Minibinder design against a sigma-70 domain protein

The target is an RNA polymerase sigma-70 domain-containing protein from Bacillota.

Target sequence: MKSFPNPLTPSEEKYYIRKYTEGDLEAKHILIERNLRLVAHVIKKYQNSEEDPEDLISIGTIGLIKAVVTFNPDKGNRLAAYASRCIENEILMYLRSKKKAAKEISLYEPIGTDREGNEIKLYDIIETDEEEVAEKNSPKRKYTDTL

Starting binder: MSDEEFEQLVLKFLERRKSMGREALEEKMEDIALRQNKEAKEFGDDDDDDDDFFVFTEEEIKQLVKDMVDVIYSFFEKN

The predicted pose of the binder on its target:
Amino acid sequence: MKSFPNPLTPSEEKYYIRKYTEGDLEAKHILIERNLRLVAHVIKKYQNSEEDPEDLISIGTIGLIKAVVTFNPDKGNRLAAYASRCIENEILMYLRSKKKAAKEISLYEPIGTDREGNEIKLYDIIETDEEEVAEKNSPKRKYTDTL
Amino acid sequence: MSDEEFEQLVLKFLERRKSMGREALEEKMEDIALRQNKEAKEFGDDDDDDDDFFVFTEEEIKQLVKDMVDVIYSFFEKN
Repeated sequence: MKSFPNPLTPSEEKYYIRKYTEGDLEAKHILIERNLRLVAHVIKKYQNSEEDPEDLISIGTIGLIKAVVTFNPDKGNRLAAYASRCIENEILMYLRSKKKAAKEISLYEPIGTDREGNEIKLYDIIETDEEEVAEKNSPKRKYTDTL
Repeated sequence: MSDEEFEQLVLKFLERRKSMGREALEEKMEDIALRQNKEAKEFGDDDDDDDDFFVFTEEEIKQLVKDMVDVIYSFFEKN
């Protein structure tokens, strides 16, 4: 059974950050690998969203590697704390982008317009699943063919 | 769901990525990372306390993706 690697101890973290700063690419990969569990922990907050878990995982791993390459050890923060913020910011950017695309479909893309200029949006239809649907379906036809 | 159960779920999804083939995985993650990079530029907010300039070039994004895919493959190939 595979499990995530144990997190770095503070002394291991200092060591590998120093090696990475000196140009050691193996240290970079170790910093990423030893923090993979963090991706799972941050993504768990979003498990109840309707997002595809595979997409969230891809986003989270991108956030993790961005954190590793931008981490400034002189600020006194631990890598894990900084990386958690970076991973979450990456997810929030993704969700905002998805929400923007959904808005293009639902917020001001009306599926119908009344003659009075009232917009009927997808959101309005979903909300009218209740008993109001019967009243909104009464047709107000003026059956007058005026030229 | 417990933390351990969720971790196992994530591990299974990461292992499935290995079965895509390396090139397909790199292509998928590169596409995502480039889109995220464009969103980061549009956010462009640097009003916070510690300015973080993470405007990556496309070549840097490709390298980040390659490095992450290398880590994923290495982690699951050690089985």

All structures and binding effects described here are computed predictions, and none is an experimental measurement.

1. What does M29G+A33V do to binder helix 2, where M29 grazes the target's S58, T61 and I62, and A33 rests on I62? Result: The mutant underperforms in silico, and the start remains the working design. V33 keeps I62, G29 has no lasting contact, and helix 3 loses some packing. Glycine may destabilize helix 2, or valine may crowd the interface.

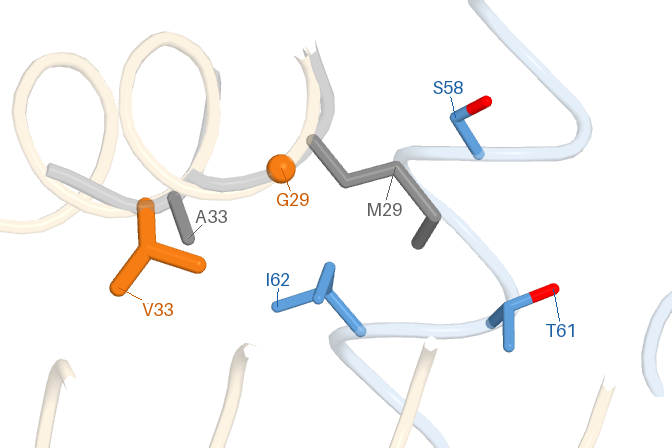
M29G+A33V near target S58, T61 and I62, with old side chains gray, new ones orange and target residues blue. Throughout, dashed lines are the polar contacts of just the one model drawn; the text counts only contacts that most of the models share.

2. Binder F6, in helix 1, lies against target A40, I43, K44 and Q47, while E39, in helix 2, touches S97. How does F6Q+E39L fare? Result: The modelled interaction is essentially unchanged, and the pair is set aside. Q6 keeps only A40 and K44, while L39 adds the target's M93, so a loss and a gain may cancel.

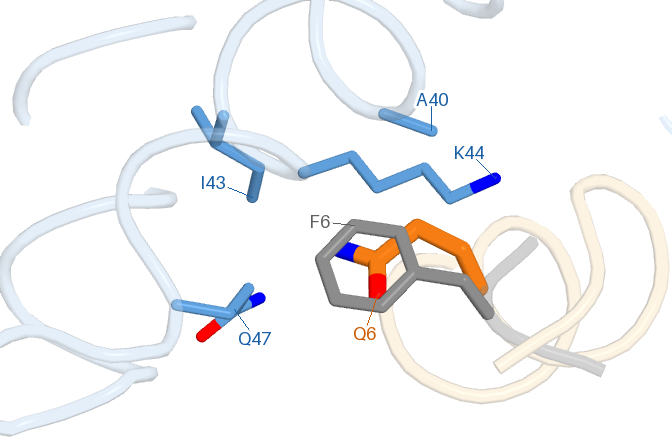
F6Q beside target A40, I43, K44 and Q47.

3. What follows from F13H+D67L? In the binder, F13 of helix 1 covers target P53, E54 and I57, and D67 of helix 3 forms a salt bridge with target K28. Result: The mutant ties in silico and is not kept. H13 lets go of P53, and L67 meets target K28, I32 and I65. Nonpolar contact may make up for the lost charge pair.

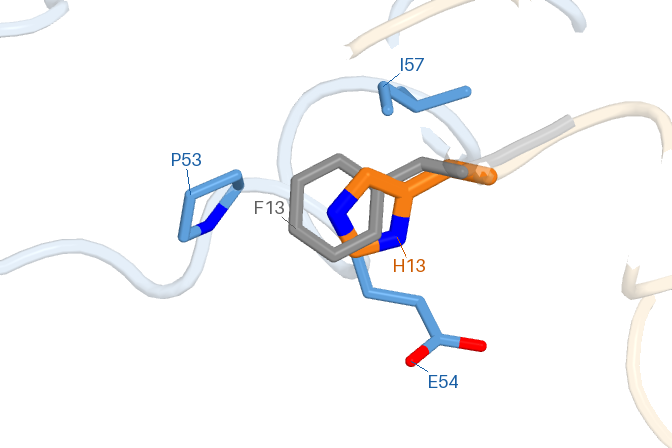
F13H with target P53, E54 and I57.

4. How does E39I+D70Y compare, given that binder E39 touches target S97 and D70, in helix 3, only brushes target H29? Result: Predicted binding holds level, and the working design stays. I39 spans the target's M93 and S97, and Y70 settles against H29, but the added contact brings no clear benefit.

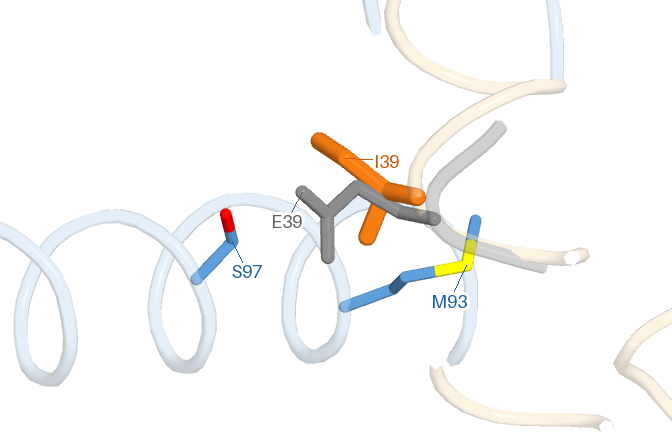
E39I next to target M93 and S97.

5. Binder L11, in helix 1, sits on target S3 and F4, and the binder's loop residue D52 skims target Y82. What comes of L11F+D52S? Result: The model finds little difference, so neither change is adopted. F11 adds target K2, while S52 touches C86 and hydrogen-bonds to N89. Binder F75 and F76 lose K2, possibly offsetting these gains.

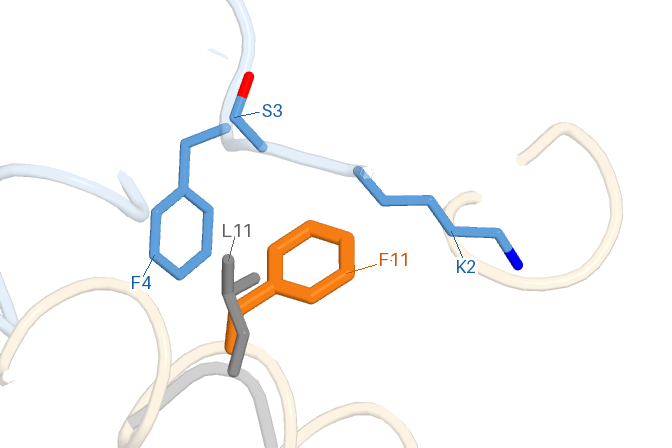
L11F against target K2, S3 and F4.

6. What about F6Q+E7D in helix 1? Binder F6 covers the target patch around A40, and E7 touches F4, pairs with R37 and hydrogen-bonds to H41. Result: The modelled interaction is about as strong as before, and the pair is dropped. Q6 loses I43 and Q47, and D7 loses H41 but retains F4 and the R37 salt bridge. The lost contacts appear dispensable.

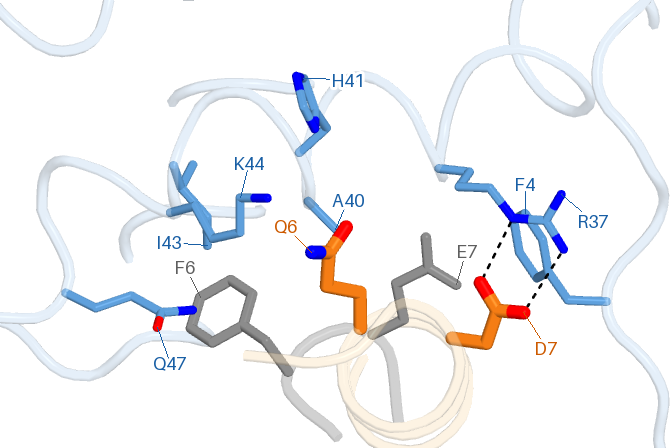
F6Q+E7D among target F4, R37, A40, H41 and K44.

7. Binder L11 touches target S3 and F4, and E39 touches S97. What happens with L11I+E39L? Result: The mutant outperforms the start in silico and becomes the working design. I11 adds target K2, L39 adds M93, and binder R17 gains salt bridges to target E54 and D55. Leucine plausibly suits the nonpolar M93, but E39L brings no gain alongside F6Q in mutant 2, so neither change can take sole credit.

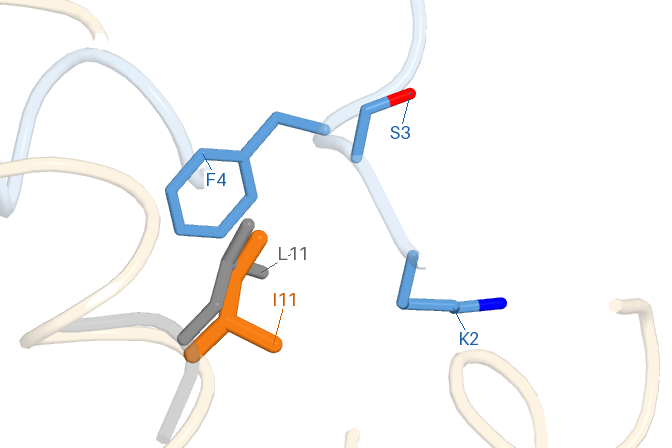
L11I beside target K2, S3 and F4.

8. What is the effect of V10L+Q36N? Binder V10, in helix 1, nestles among target F4, A40 and I57; Q36, in helix 2, touches I59 and hydrogen-bonds to the side chain and backbone of E90. Result: The modelled interaction gets much weaker, and both changes are discarded. L10 keeps the same partners, while N36 holds E90 but trades I59 for M93 and Y94. Leucine may overfill its site, or the shorter amide may pull the binder out of position.

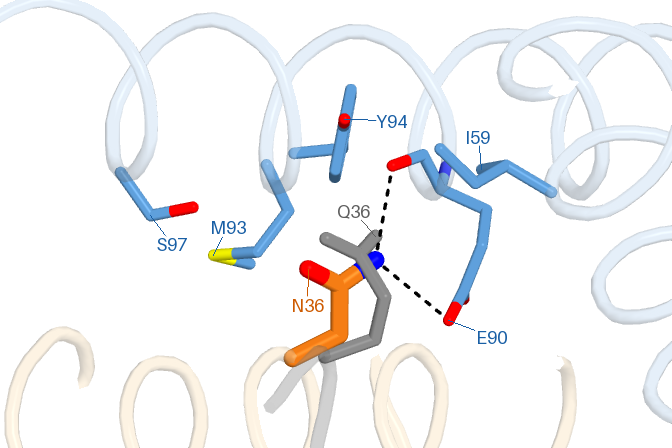
Q36N near target I59, E90, M93 and Y94, with the old binder overlaid on the new pose.

9. Binder F6 touches target A40, I43 and K44, while F75, in helix 3, lies against K2, S3, F4, P5 and L36. How does F6Y+F75Y perform? Result: It underperforms in silico and is left behind. Y6 swaps I43 for Q47. Y75 hydrogen-bonds to the S3 backbone and touches P5 and E33, but loses K2, F4 and L36. Its hydroxyl may fit this largely nonpolar site poorly, though Y6 could contribute.

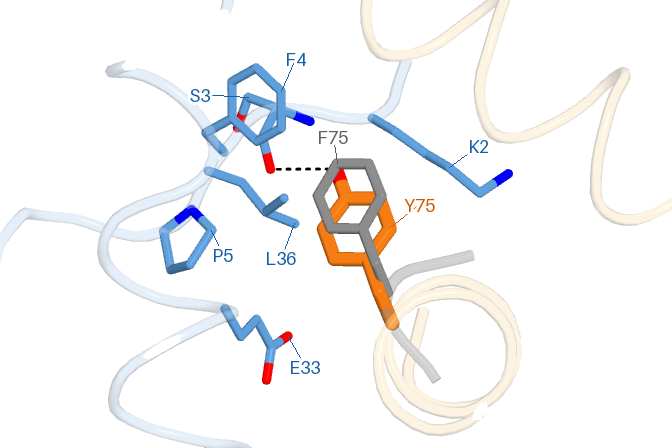
F75Y with target K2, S3, F4, P5, E33 and L36.

10. What does D45E+M68L bring? Binder D45, in helix 2, has no stable target partner, and M68, in helix 3, touches target I32, T61 and I65. Result: Predicted binding scarcely moves, and the working design stands. E45 stays unengaged, and L68 exchanges target I32 for I62, suggesting that either nonpolar side chain serves.

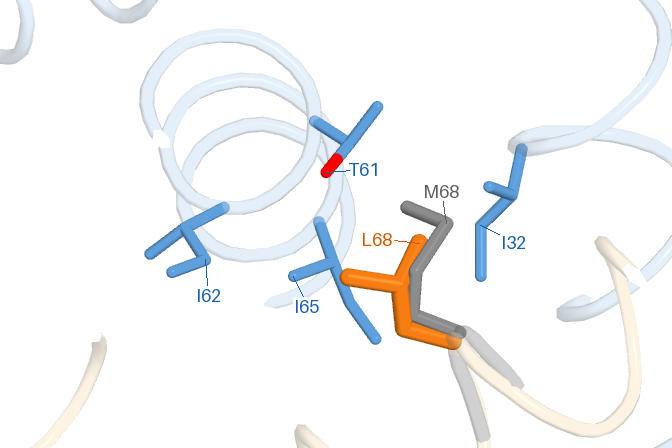
M68L among target I32, T61, I62 and I65.

11. Binder R17, in helix 1, pairs with target E54 and D55 and hydrogen-bonds to S58, while F75 holds the target's N-terminal loop. Where does R17K+F75E lead? Result: The modelled interaction gets weaker, so the pair is rejected. K17 keeps S58 and touches I57 but loses the salt bridges. E75 rests only on target M1 and P5, close to the negative E33. Lost ring packing and charge repulsion are likely causes, although K17 may share the blame.

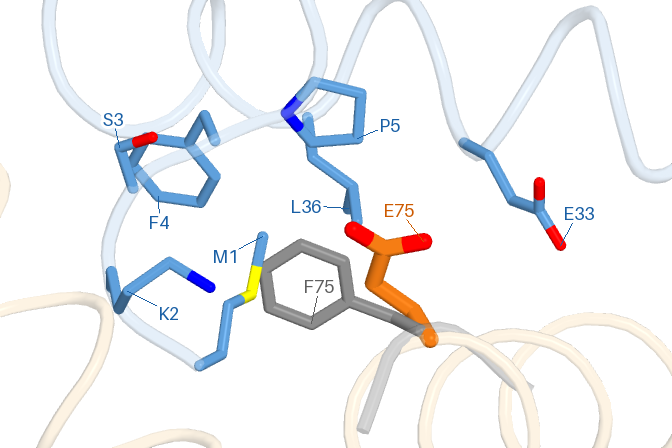
F75E near target M1 through P5, E33 and L36.

12. How does helix 3 respond to D67E+D70E, where binder D67 pairs with target K28 and D70 touches H29? Result: The mutant matches the working design in silico without replacing it. Both glutamates preserve these contacts, so the length of these acids seems to matter little.

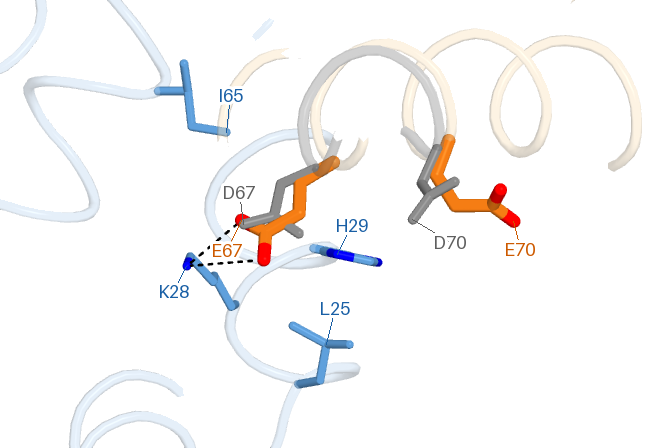
D67E+D70E beside target L25, K28, H29 and I65.

13. Binder F13 covers target P53, E54 and I57, and L39 spans M93 and S97. What does F13Y+L39F do? Result: No real shift appears in the modelled interaction, and neither change is kept. Both new rings meet the same partners as before, so the extra bulk apparently adds little.

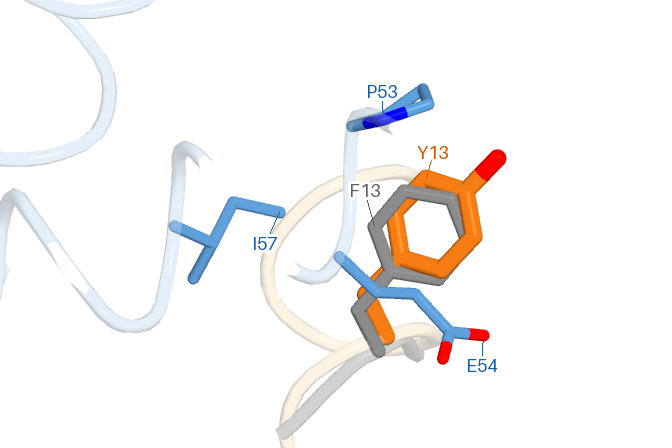
F13Y against target P53, E54 and I57.

14. What happens under F6L+F13M, when binder F6 touches target A40, I43 and K44, and F13 touches P53, E54 and I57? Result: In silico it is a draw, leaving the working design in place. L6 loses I43, and M13 retains its partners. Neither position seems to need an aromatic ring.

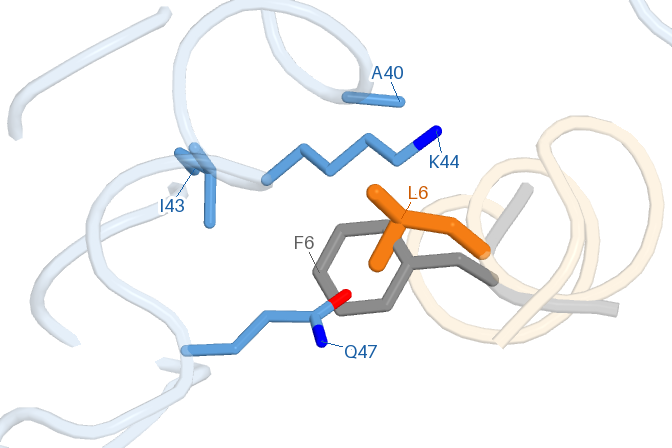
F6L with target A40, I43, K44 and Q47.

15. Binder R17 makes polar contacts with target E54, D55 and S58, and binder D52 just reaches Y82 and N89. How does R17F+D52F fare? Result: The modelled interaction gets stronger, and both changes enter the working design. F17 lies on E54 and I57, while binder K28 takes over the E54 salt bridge. F52 settles against target Y82, R85, C86 and N89, its backbone hydrogen-bonding to N89. Covering this almost unused patch may explain the gain, but neither change is tested alone.

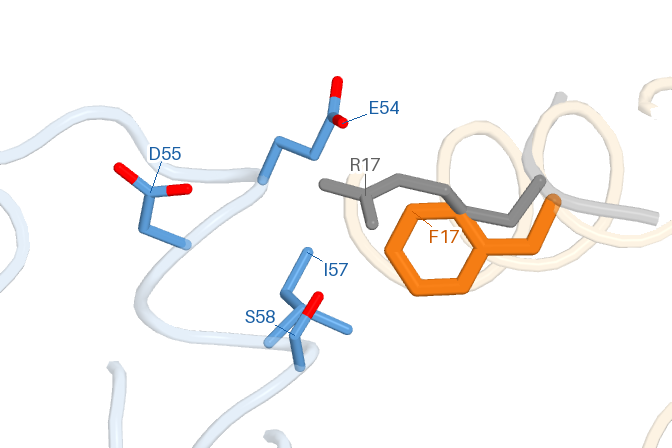
R17F beside target E54, D55, I57 and S58.

16. In the binder's loop, D50 has no lasting target contact and F53 touches target M93. What follows from D50P+F53T? Result: Computed binding stays about the same, and the pair is not adopted. P50 remains free, and T53 gives up M93 for a hydrogen bond to target N89, perhaps an even trade.

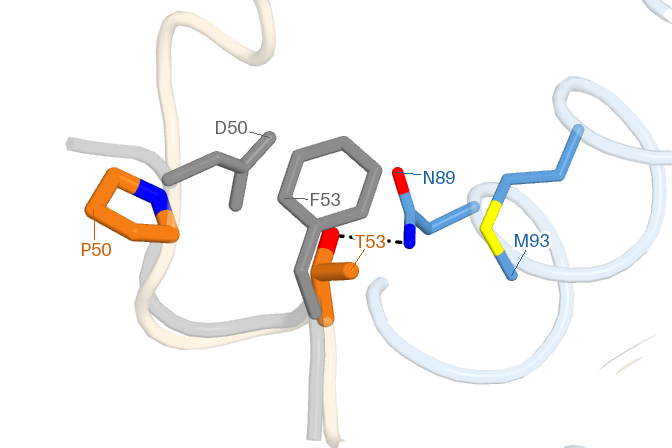
D50P+F53T near target N89 and M93.

17. What about F13Y+L64M, with binder F13 on target P53, E54 and I57, and binder L64, in helix 3, on I65 and V69? Result: The mutant runs level in silico and is set aside. Y13 keeps its neighbours and M64 adds target K66. Both changes probably preserve the nonpolar fit.

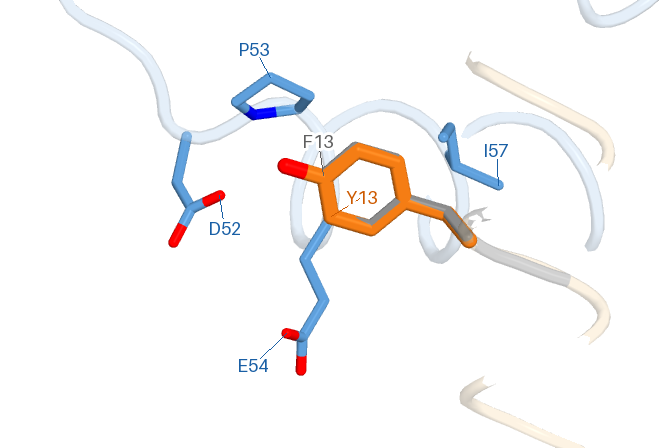
F13Y with target D52, P53, E54 and I57.

18. Binder F13 sits on that same patch, and K78, in the binder's tail, forms a salt bridge with target E33. How does F13Y+K78R compare? Result: The modelled interaction holds steady, as does the working design. Y13 keeps the same contacts, while R78 pairs with target E26 and E33 and bonds to K2 through its backbone. Extra polar contacts may be worth little at a flexible chain end.

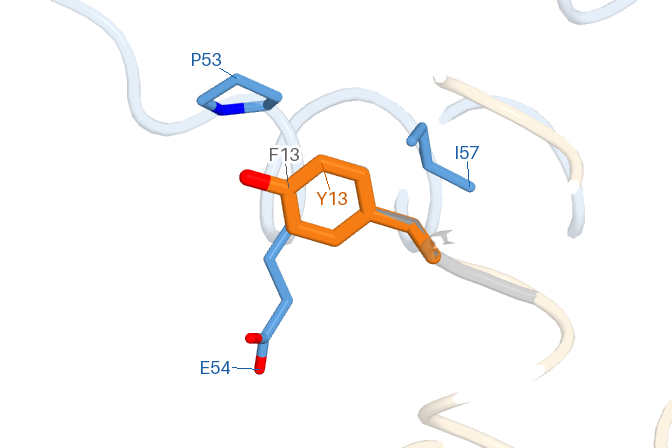
F13Y next to target P53, E54 and I57.

19. What comes of F6I+M29Y, where binder F6 covers target A40, I43, K44 and Q47, and M29 touches I62? Result: The two designs are comparable in silico, and the changes are not kept. I6 retains every partner, and Y29 adds target S58 and a hydrogen bond to T61. Packing lost at binder L14, A33 and M68 may offset this.

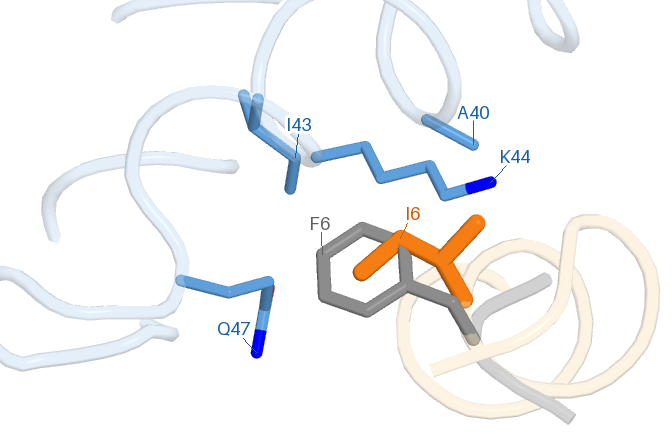
F6I against target A40, I43, K44 and Q47.

The best design overall is mutant 15, which carries L11I+R17F+E39L+D52F. It far outperforms the start in silico, and its interface is predicted with confidence.

Final binder: MSDEEFEQLVIKFLERFKSMGREALEEKMEDIALRQNKLAKEFGDDDDDDDFFFVFTEEEIKQLVKDMVDVIYSFFEKN

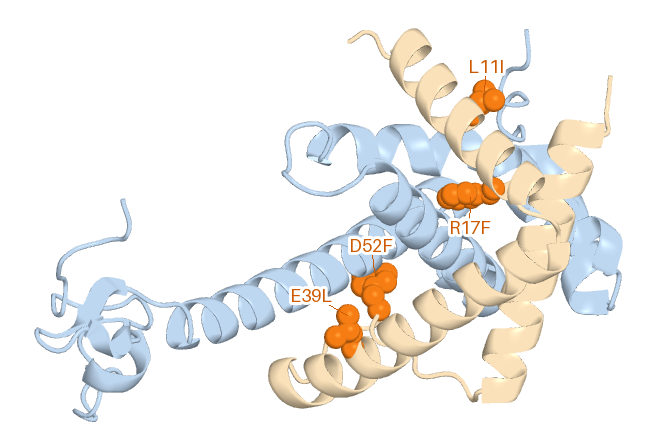
The final complex, with the target pale blue, the binder pale orange and side chains that differ from the start as orange spheres.

What does this target want from a binder? The predictions favor broad nonpolar packing supported by polar contacts. In helix 1, V10 and I11 meet the target's F4, and F13 and F17 cover I57. In helix 2, Q36 bonds to target E90, while L39 and F43 meet M93. The loop places F52 by target Y82 and F56 by V69. In helix 3, L64 and M68 cover target I65, and F75 holds the N-terminal loop. The favored changes come as pairs: aliphatic I11 with L39, and aromatic F17 with F52.

Binder positions 6, 13, 39 and 67 accept varied side chains, and 64 and 68 take leucine or methionine. The predictions favor keeping phenylalanine at 75, since both mutants with a more polar residue there underperform. They also argue against M29G+A33V and especially V10L+Q36N, although the harmful change within each pair is not isolated.